Biochemist: What surface of the target does this nanobody cover?

Structural biologist: A helical face of a DUF7768 domain-containing protein from Eubacteriales, where charged side chains mingle with hydrophobic ones. All structures and affinity changes here are computed, and none is measured.

Biochemist: The target sequence is: MIYICSPYAGNTEDNTAFARQACGYAIRQGAVPLAPHLLYPQILNDSVPEEREIGIRLGLDILERCEELWICGDRMSAGMKRETAYAKARGIPVRRIPVCEIMGNQTVQELGKGIREGLETSQSHQKNVQLGM

The starting nanobody is: QVQLVESGGGLVQAGGSLRLSCAASGSTISSYDMGWYRQAPGKQRELVAVIYANIVIDYADSVEGRSTISSDNAKNTVYLQLSSLKPEDTAVYYCNAGDAKSLNYLGRKHYWGQGTQVTVSS

Structure prediction before any mutation:
């Protein structure tokens, strides 16, 4: 399993869409992606201190079980820095995947089309899903 | 069961610094998510800083860049360094040990010290 490390806070709609693209990239590389910030913000409210603590612990417990952490994109958020620090301290390999590989200059059209078809199928079953961390 | 004793509070001028200490006994701090909270008169207790799994640090926005939480496992002690202190930092500061295992079951146990007073004069 590969831990998908990407931004969430701030522009959550754009960041969530990017996280889906990063998961799509990982699938095409033959990896099993896991992105907690696509799930737990639907369940936990980061503005409630106890729920923020639970969310941080859940993310770290998942990361501990991953084979690698992939830093997806060119930006490092505070949450991404915490996750990366944990991975390095635990000896979990860290790899950076730049935006151009996730969006794919050599496969931009094919990647976008394939991911869009997959995401449209998933989105038709997941109306109004809010994803965050 | 862990017992926590805070120290290092006191009266300090605005812009000053303090180092708070939390000595733990009865259990090793590495078994807990160790943190600092504060409560001003008439207000709810609020998070200041927490170390999760001895590695990951989270700070409240109000103290980001002005505080450093650290631990010394050999001394079984957690520290909070506060700098650039403001009158609104005046509060009783509490050390907390959160049972890391209880997070997986909802309703985690917290162990509290008795607190140390920090007063920042203008």
């Amino acid at each position: 399993m590969i831990y998908i490390c990407s931004p969430y806070a701030g522009n959550t709609e754009d960041n969530t869409a990017f996280a889906r693209q990063a998961c799509g990239y990982a699938i095409r590389q033959g990896a099993v992606p896991l992105a907690p910030h696509l799930l737990y913000p639907q369940i936990l409210n980061d503005s409630v201190p106890e729920e923020r603590e639970i969310g941080i612990r859940l993310g770290l417990d998942i990361l501990e079980r991953c084979e690698e952490l992939w830093i997806c994109g060119d930006r490092m958020s505070a949450g991404m820095k915490r996750e990366t620090a944990y991975a390095k301290a635990r000896g979990i390999p860290v790899r950076r995947i730049p935006v151009c590989e996730i969006m794919g200059n050599q496969t931009v059209q094919e990647l976008g089309k394939g991911i869009r078809e997959g995401l449209e199928t998933s989105q038709s079953h997941q109306k109004n899903v809010q994803l965050g961390m | 069961q862990v017992q926590l004793v805070e120290s290092g509070g006191g009266l300090v001028q605005a812009g000053g610094s303090l180092r708070l200490s939390c000595a733990a006994s009865g259990s090793t701090i590495s078994s807990y998510d160790m943190g600092w909270y504060r409560q001003a008169p008439g207000k709810q207790r609020e998070l200041v800083a927490v170390i999760y799994a001895n590695i990951v640090i989270d700070y409240a926005d109000s103290v980001e860049g002005r505080s450093t939480i650290s631990s010394d496992n050999a001394k079984n002690t957690v520290y909070l360094q506060l700098s650039s202190l403001k009158p609104e930092d005046t509060a009783v500061y509490y050390c907390n040990a959160g049972d890391a295992k209880s997070l997986n079951y909802l309703g985690r146990k917290h162990y509290w010290g008795q607190g140390t007073q920090v007063t920042v004069s203008s």

Numbering runs sequentially along each chain. Where do they meet?

Structural biologist: Mostly at CDR2, where binder Tyr52, Ile55 and Val56 cover a patch including target Ile56, Leu60 and Tyr86. Salt bridges join binder Asp33 to target Arg57, binder Asp58 to target Arg52 and Arg82, and binder Arg108 to target Glu53.

Biochemist: What does swapping binder Ser31 to Thr do?

Structural biologist: Predicted affinity is essentially unchanged. Neither side chain at this CDR1 position keeps contact with the target. The starting design remains the parent, our best so far.

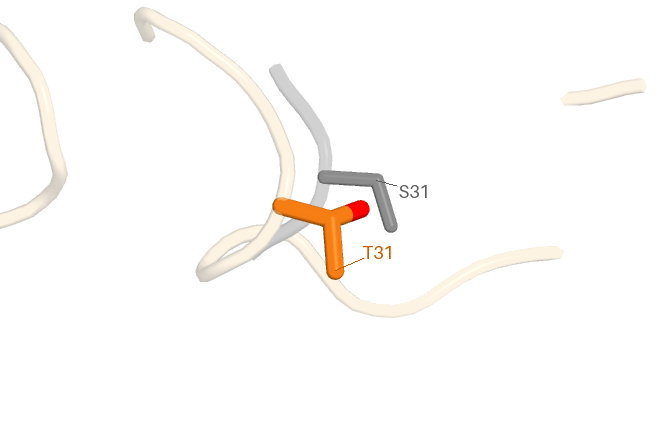
Ser31 to Thr, with the old side chain gray and the new orange; target residues, blue in other close-ups, are too distant to appear. Only one of the repeated predictions is pictured each time, with dashes for its possible hydrogen bonds; some don't hold up in repeat predictions, and the text doesn't count them.

Biochemist: And Tyr52 to Asn?

Structural biologist: Predicted affinity falls, so the parent stays. Tyrosine rests against target Glu53 and Ile56, whereas the variant cannot be placed reliably. A small polar amide probably cannot replace the ring's broad surface.

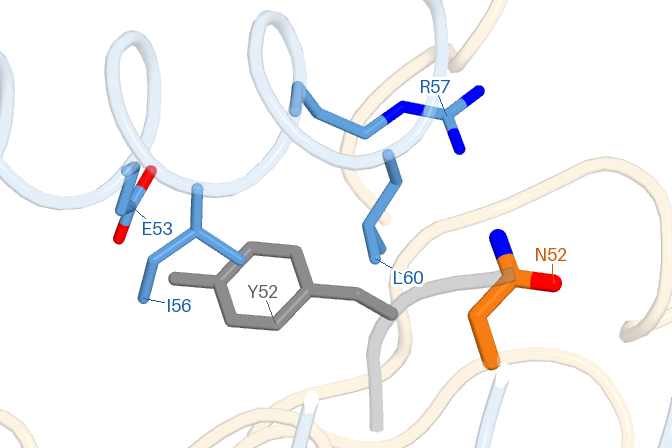
Tyr52 to Asn, overlaid on the parent's pose, with target Glu53, Ile56, Arg57 and Leu60.

Biochemist: Next door, Ala53 to Ser?

Structural biologist: Predicted affinity rises, making this the parent. Alanine only grazes target Arg57 and Tyr86, while serine hydrogen-bonds to that arginine, plausibly explaining the gain. Binder Tyr52 also trades target Glu53 for Leu60, and binder Arg108 loses its salt bridge.

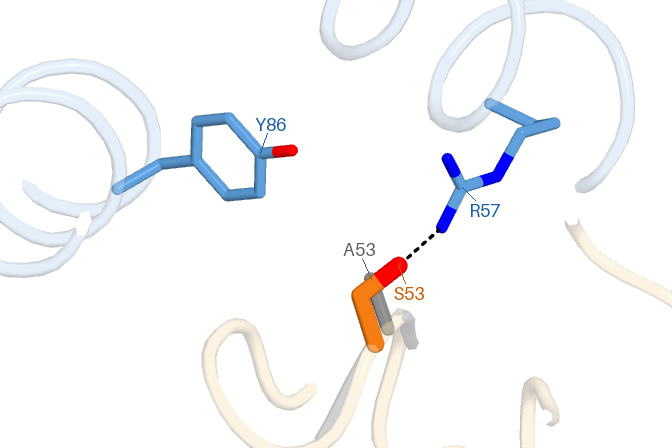
Ala53 to Ser, with target Arg57 and Tyr86.

Biochemist: What about Tyr52 to Gln, Ile57 to Val and Arg108 to Tyr together?

Structural biologist: Predicted affinity falls sharply, and no dependable pose emerges. In the parent, which stays, Tyr52 contacts target Ile56 and Leu60, binder Ile57 brushes target Arg82, and binder Arg108 lies near target Arg57. Losing the ring at 52 is a likely contributor, but the swaps aren't separated.

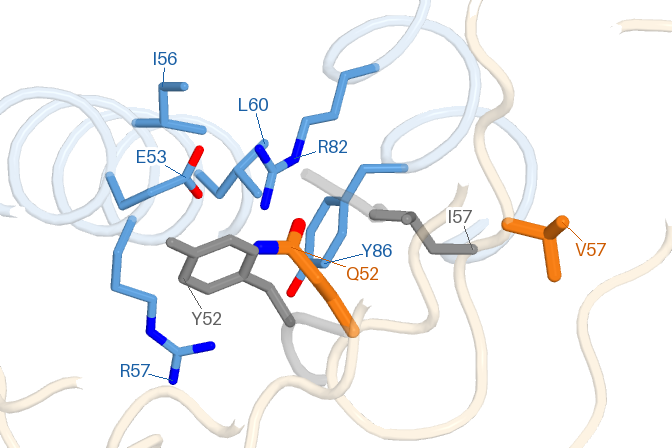
Tyr52 to Gln and Ile57 to Val, with target residues including Ile56, Leu60 and Arg82.

Biochemist: Gly98 to Leu, in CDR3?

Structural biologist: This raises predicted affinity and carries forward. Neither residue steadily touches the target, so the contacts don't explain why.

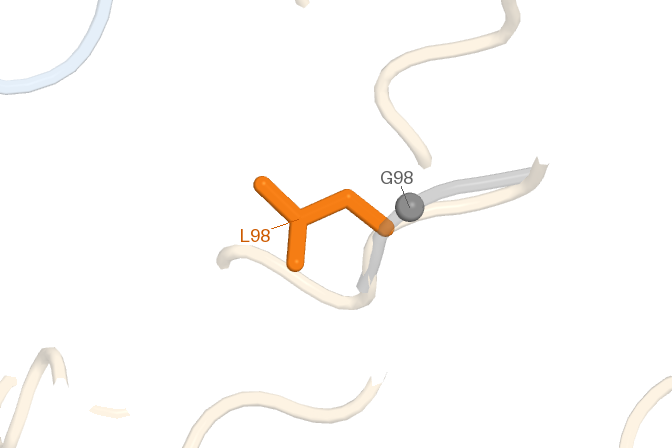
Gly98 to Leu, with no target residue near enough to draw.

Biochemist: How about Tyr52 to Phe with Ala100 to Val?

Structural biologist: Predicted affinity rises, and both swaps are kept. Without its hydroxyl, the ring retains target Ile56 and Leu60 and adds Glu53 and Arg57, whose hydrocarbon stems may suit a nonpolar neighbor. Binder position 100 touches target Arg57 either way. Binder Leu47 and Val50 gain target Pro49 and Glu53 respectively, while binder Tyr37 leaves that glutamate. Neither swap can take sole credit.

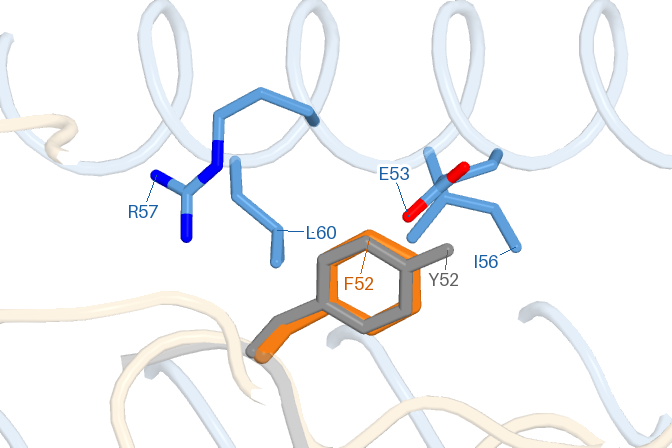
Tyr52 to Phe, with target Glu53, Ile56, Arg57 and Leu60.

Biochemist: Asp33 to Glu, in CDR1?

Structural biologist: A steep fall in predicted affinity leaves the parent in place. Aspartate pairs with target Arg57, but the glutamate variant has no trustworthy pose. Since the charge is identical, the extra methylene probably spoils the geometry.

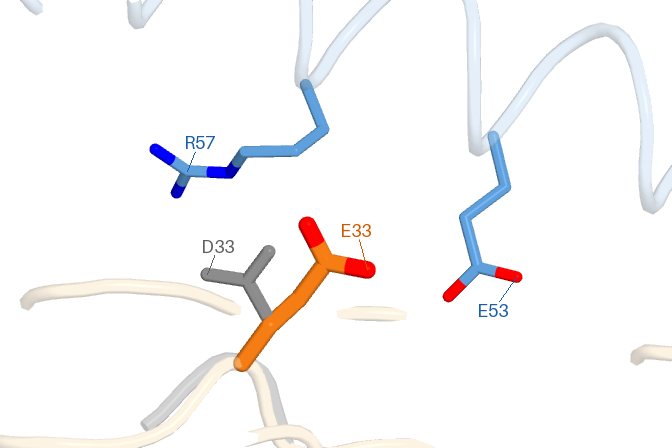
Asp33 to Glu, overlaid on the parent's pose, with target Glu53 and Arg57.

Biochemist: What happens with Asp58 to Gly?

Structural biologist: Predicted affinity falls a long way, so the swap is dropped. This CDR2 aspartate bridges to target Arg52 and leans on Ile56; glycine merely skims target Ile56 and Arg82. The pose shifts: binder Val50 and Phe52 lose contacts, while binder Ile57 reaches target Leu60 and binder Tyr105 reaches target Leu58 and Asp61. A side chain here seems to help seat the loop.

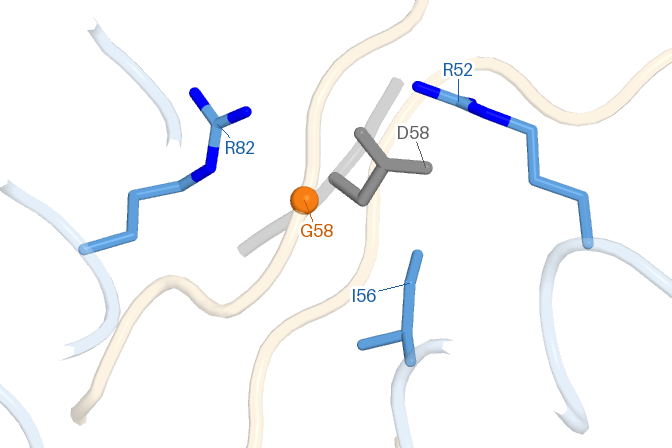
Asp58 to Gly, with target Arg52, Ile56 and Arg82.

Biochemist: And Asp58 to Ile?

Structural biologist: Predicted affinity rises, giving a new parent. The salt bridge goes, but isoleucine nestles against target Arg52, Glu53, Ile56 and Arg82. Taken with glycine, that suggests filling this space matters more than supplying a negative charge, even beside two arginines.

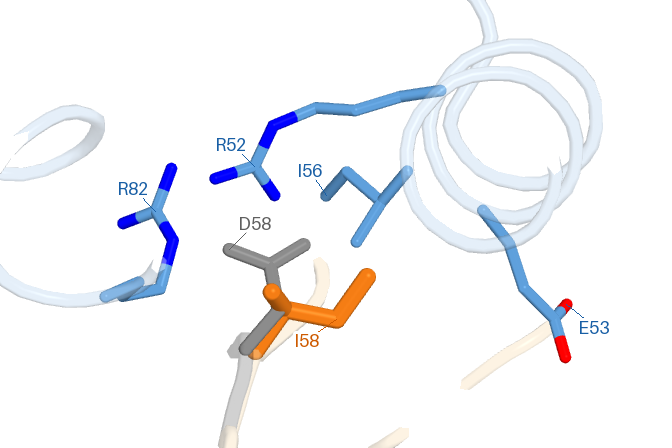
Asp58 to Ile, with target Arg52, Glu53, Ile56 and Arg82.

Biochemist: Val50 to Tyr, Phe52 to Trp and Tyr105 to Thr?

Structural biologist: Predicted affinity falls heavily, with no reliable placement, and the parent stands. Its Val50 and Phe52 both contact target Glu53, so enlarging both may crowd the site. Shortening binder Tyr105 could also cost its contact with target Leu58.

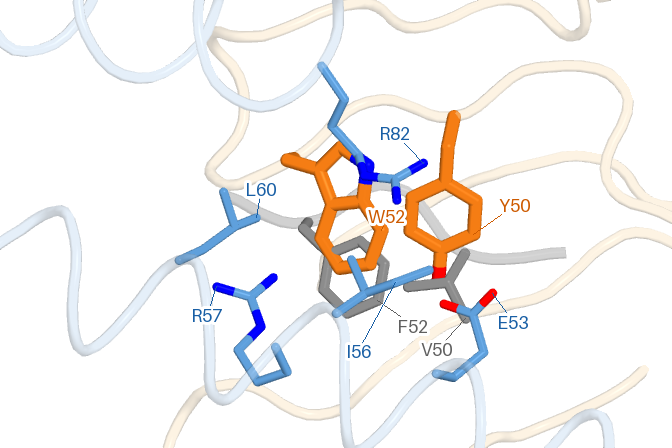
Phe52 to Trp and Val50 to Tyr, with target residues including Glu53, Ile56 and Arg57.

Biochemist: What of Phe52 to Lys, Val56 to Trp and Arg108 to Tyr?

Structural biologist: The fall in predicted affinity is large, the pose is uncertain, and nothing is kept. Lysine would bring positive charge near target Arg57. Tryptophan may overfill valine's space among target Leu60, Arg82 and Tyr86, and tyrosine cannot make the salt bridge binder Arg108 now forms with target Asp61. Any could contribute.

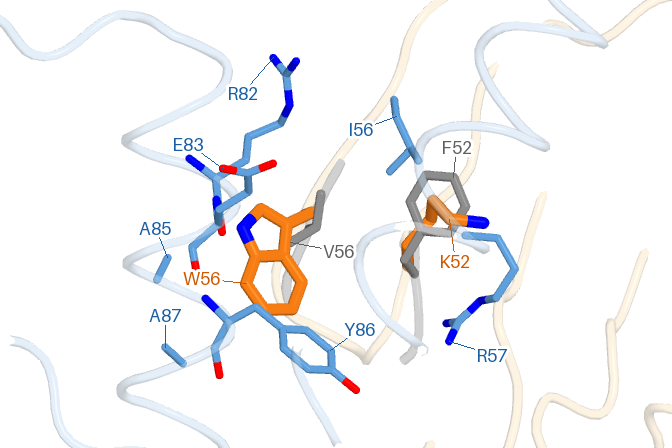
Val56 to Trp and Phe52 to Lys, overlaid on the parent's pose, with target residues including Arg57, Arg82 and Tyr86.

Biochemist: Ser30 to Thr, Lys101 to Gly and Leu103 to Arg?

Structural biologist: Together they raise predicted affinity and become the parent. Binder positions 30 and 101 make no lasting contact before or after. Arginine, like the leucine it replaces, lies against target Arg65, despite their shared charge. Binder Tyr105 gains target Asp61, while binder Val56 loses target Leu60. These contacts offer no clear explanation.

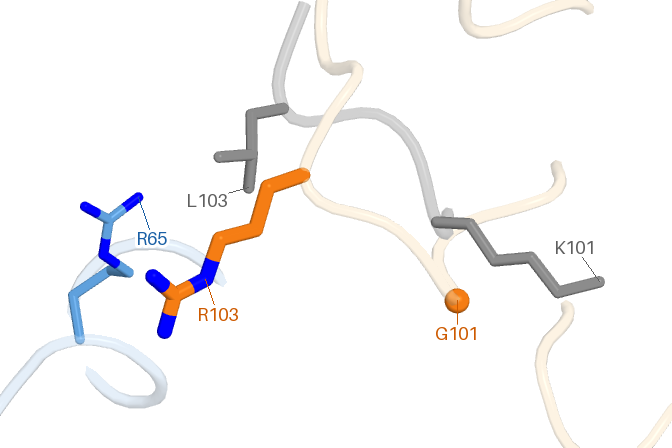
Leu103 to Arg and Lys101 to Gly, with target Arg65.

Biochemist: How does Val100 to Trp fare?

Structural biologist: Predicted affinity falls greatly, so valine stays. Both residues touch target Arg57, but binder Arg103 loses its packing against target Arg65. The bulky indole may disturb how CDR3 sits.

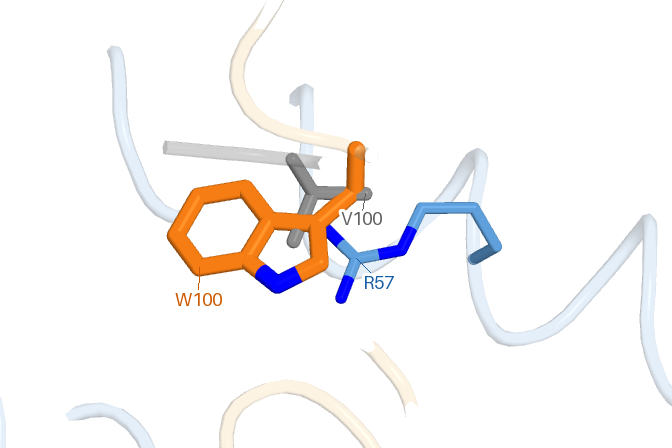
Val100 to Trp, with target Arg57.

Biochemist: Ile55 to Val, Arg103 to Lys and Arg108 to Glu?

Structural biologist: Predicted affinity falls far below the parent's, and the variant, lacking a credible pose, is set aside. Valine offers less surface where isoleucine meets target Tyr86, Ala89 and Arg90. Lysine keeps the positive charge found near target Arg65. Glutamate might suit target Arg57 but repel target Asp61, the old arginine's partner. Their individual effects are unresolved.

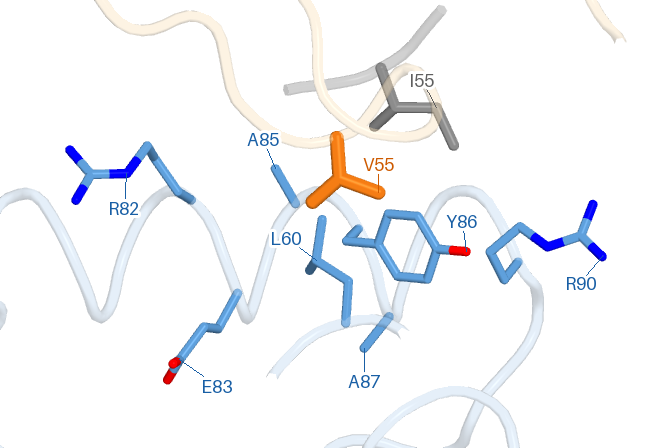
Ile55 to Val, overlaid on the parent's pose, with target residues including Tyr86 and Arg90.

Biochemist: And Phe52 to Val?

Structural biologist: Predicted affinity falls sharply, so phenylalanine remains. Its ring spans target Glu53, Ile56, Arg57 and Leu60, whereas valine reaches only the arginine. The nanobody shifts, and its Leu47 loses target Pro49, Glu50 and Glu53, though binder Asp33 and Tyr105 gain contacts. Hydrophobicity without the ring's reach appears insufficient.

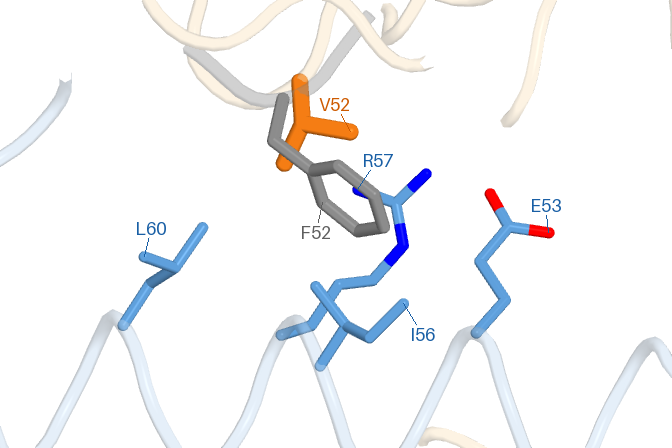
Phe52 to Val, with target Glu53, Ile56, Arg57 and Leu60.

Biochemist: What about Ser53 to Asp?

Structural biologist: It brings a large fall in predicted affinity, and serine is retained. Aspartate replaces the hydrogen bond to target Arg57 with a salt bridge, and both touches and hydrogen-bonds to target Tyr86. However, binder Asp33 ends up near the similarly charged target Glu53, and binder Leu47 and Ile58 lose contact with that glutamate. Those costs may outweigh the local gains.

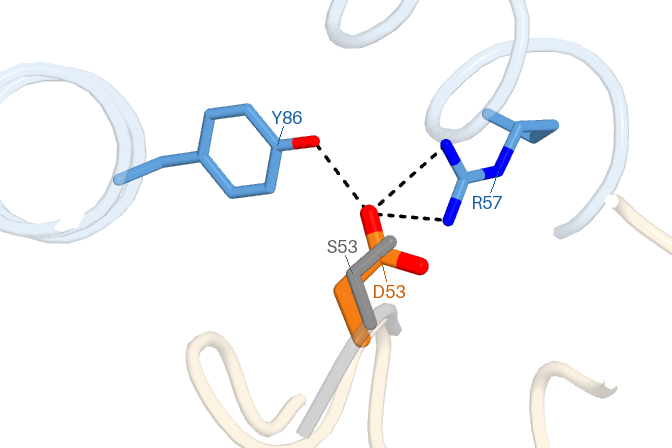
Ser53 to Asp, with target Arg57 and Tyr86.

Biochemist: Which design comes out best overall?

Structural biologist: The one carrying Ser30 to Thr, Tyr52 to Phe, Ala53 to Ser, Asp58 to Ile, Gly98 to Leu, Ala100 to Val, Lys101 to Gly and Leu103 to Arg. Its predicted affinity is far above the start's, and its interface is confidently modelled.

Its sequence is: QVQLVESGGGLVQAGGSLRLSCAASGSTITSYDMGWYRQAPGKQRELVAVIFSNIVIIYADSVEGRSTISSDNAKNTVYLQLSSLKPEDTAVYYCNALDVGSRNYLGRKHYWGQGTQVTVSS

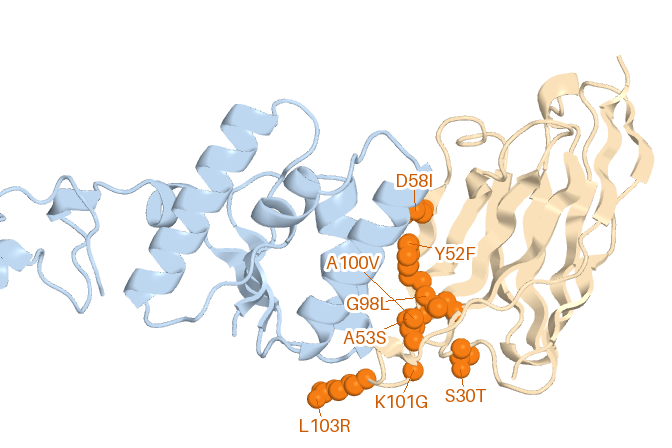
The final complex, with the target pale blue, the binder pale orange and side chains differing from the start as orange spheres.

Biochemist: So what does this target want from a binder?

Structural biologist: The predictions favor a largely hydrophobic CDR2: phenylalanine at 52 over target Ile56 and Leu60, isoleucine at 58 against target Glu53, Ile56 and Arg82, and binder Ile55 and Val56 beside target Tyr86. Around target Arg57, they favor compact binder residues: aspartate at 33 for the salt bridge, serine at 53 for the hydrogen bond, and valine at 100 for packing. The binder's framework Tyr37 and Leu47 meet target Glu53, while its Tyr105 and Arg108 meet target Asp61.

They disfavor losing the ring at binder position 52, emptying 58, lengthening the acid at 33, adding an acid at 53 or placing tryptophan at 100. Enlarging 50, 52 or 56 and replacing Arg108 also look risky, though only combined swaps suggest it. On this charged surface, the predictions appear to reward a close fit more than an extra salt bridge.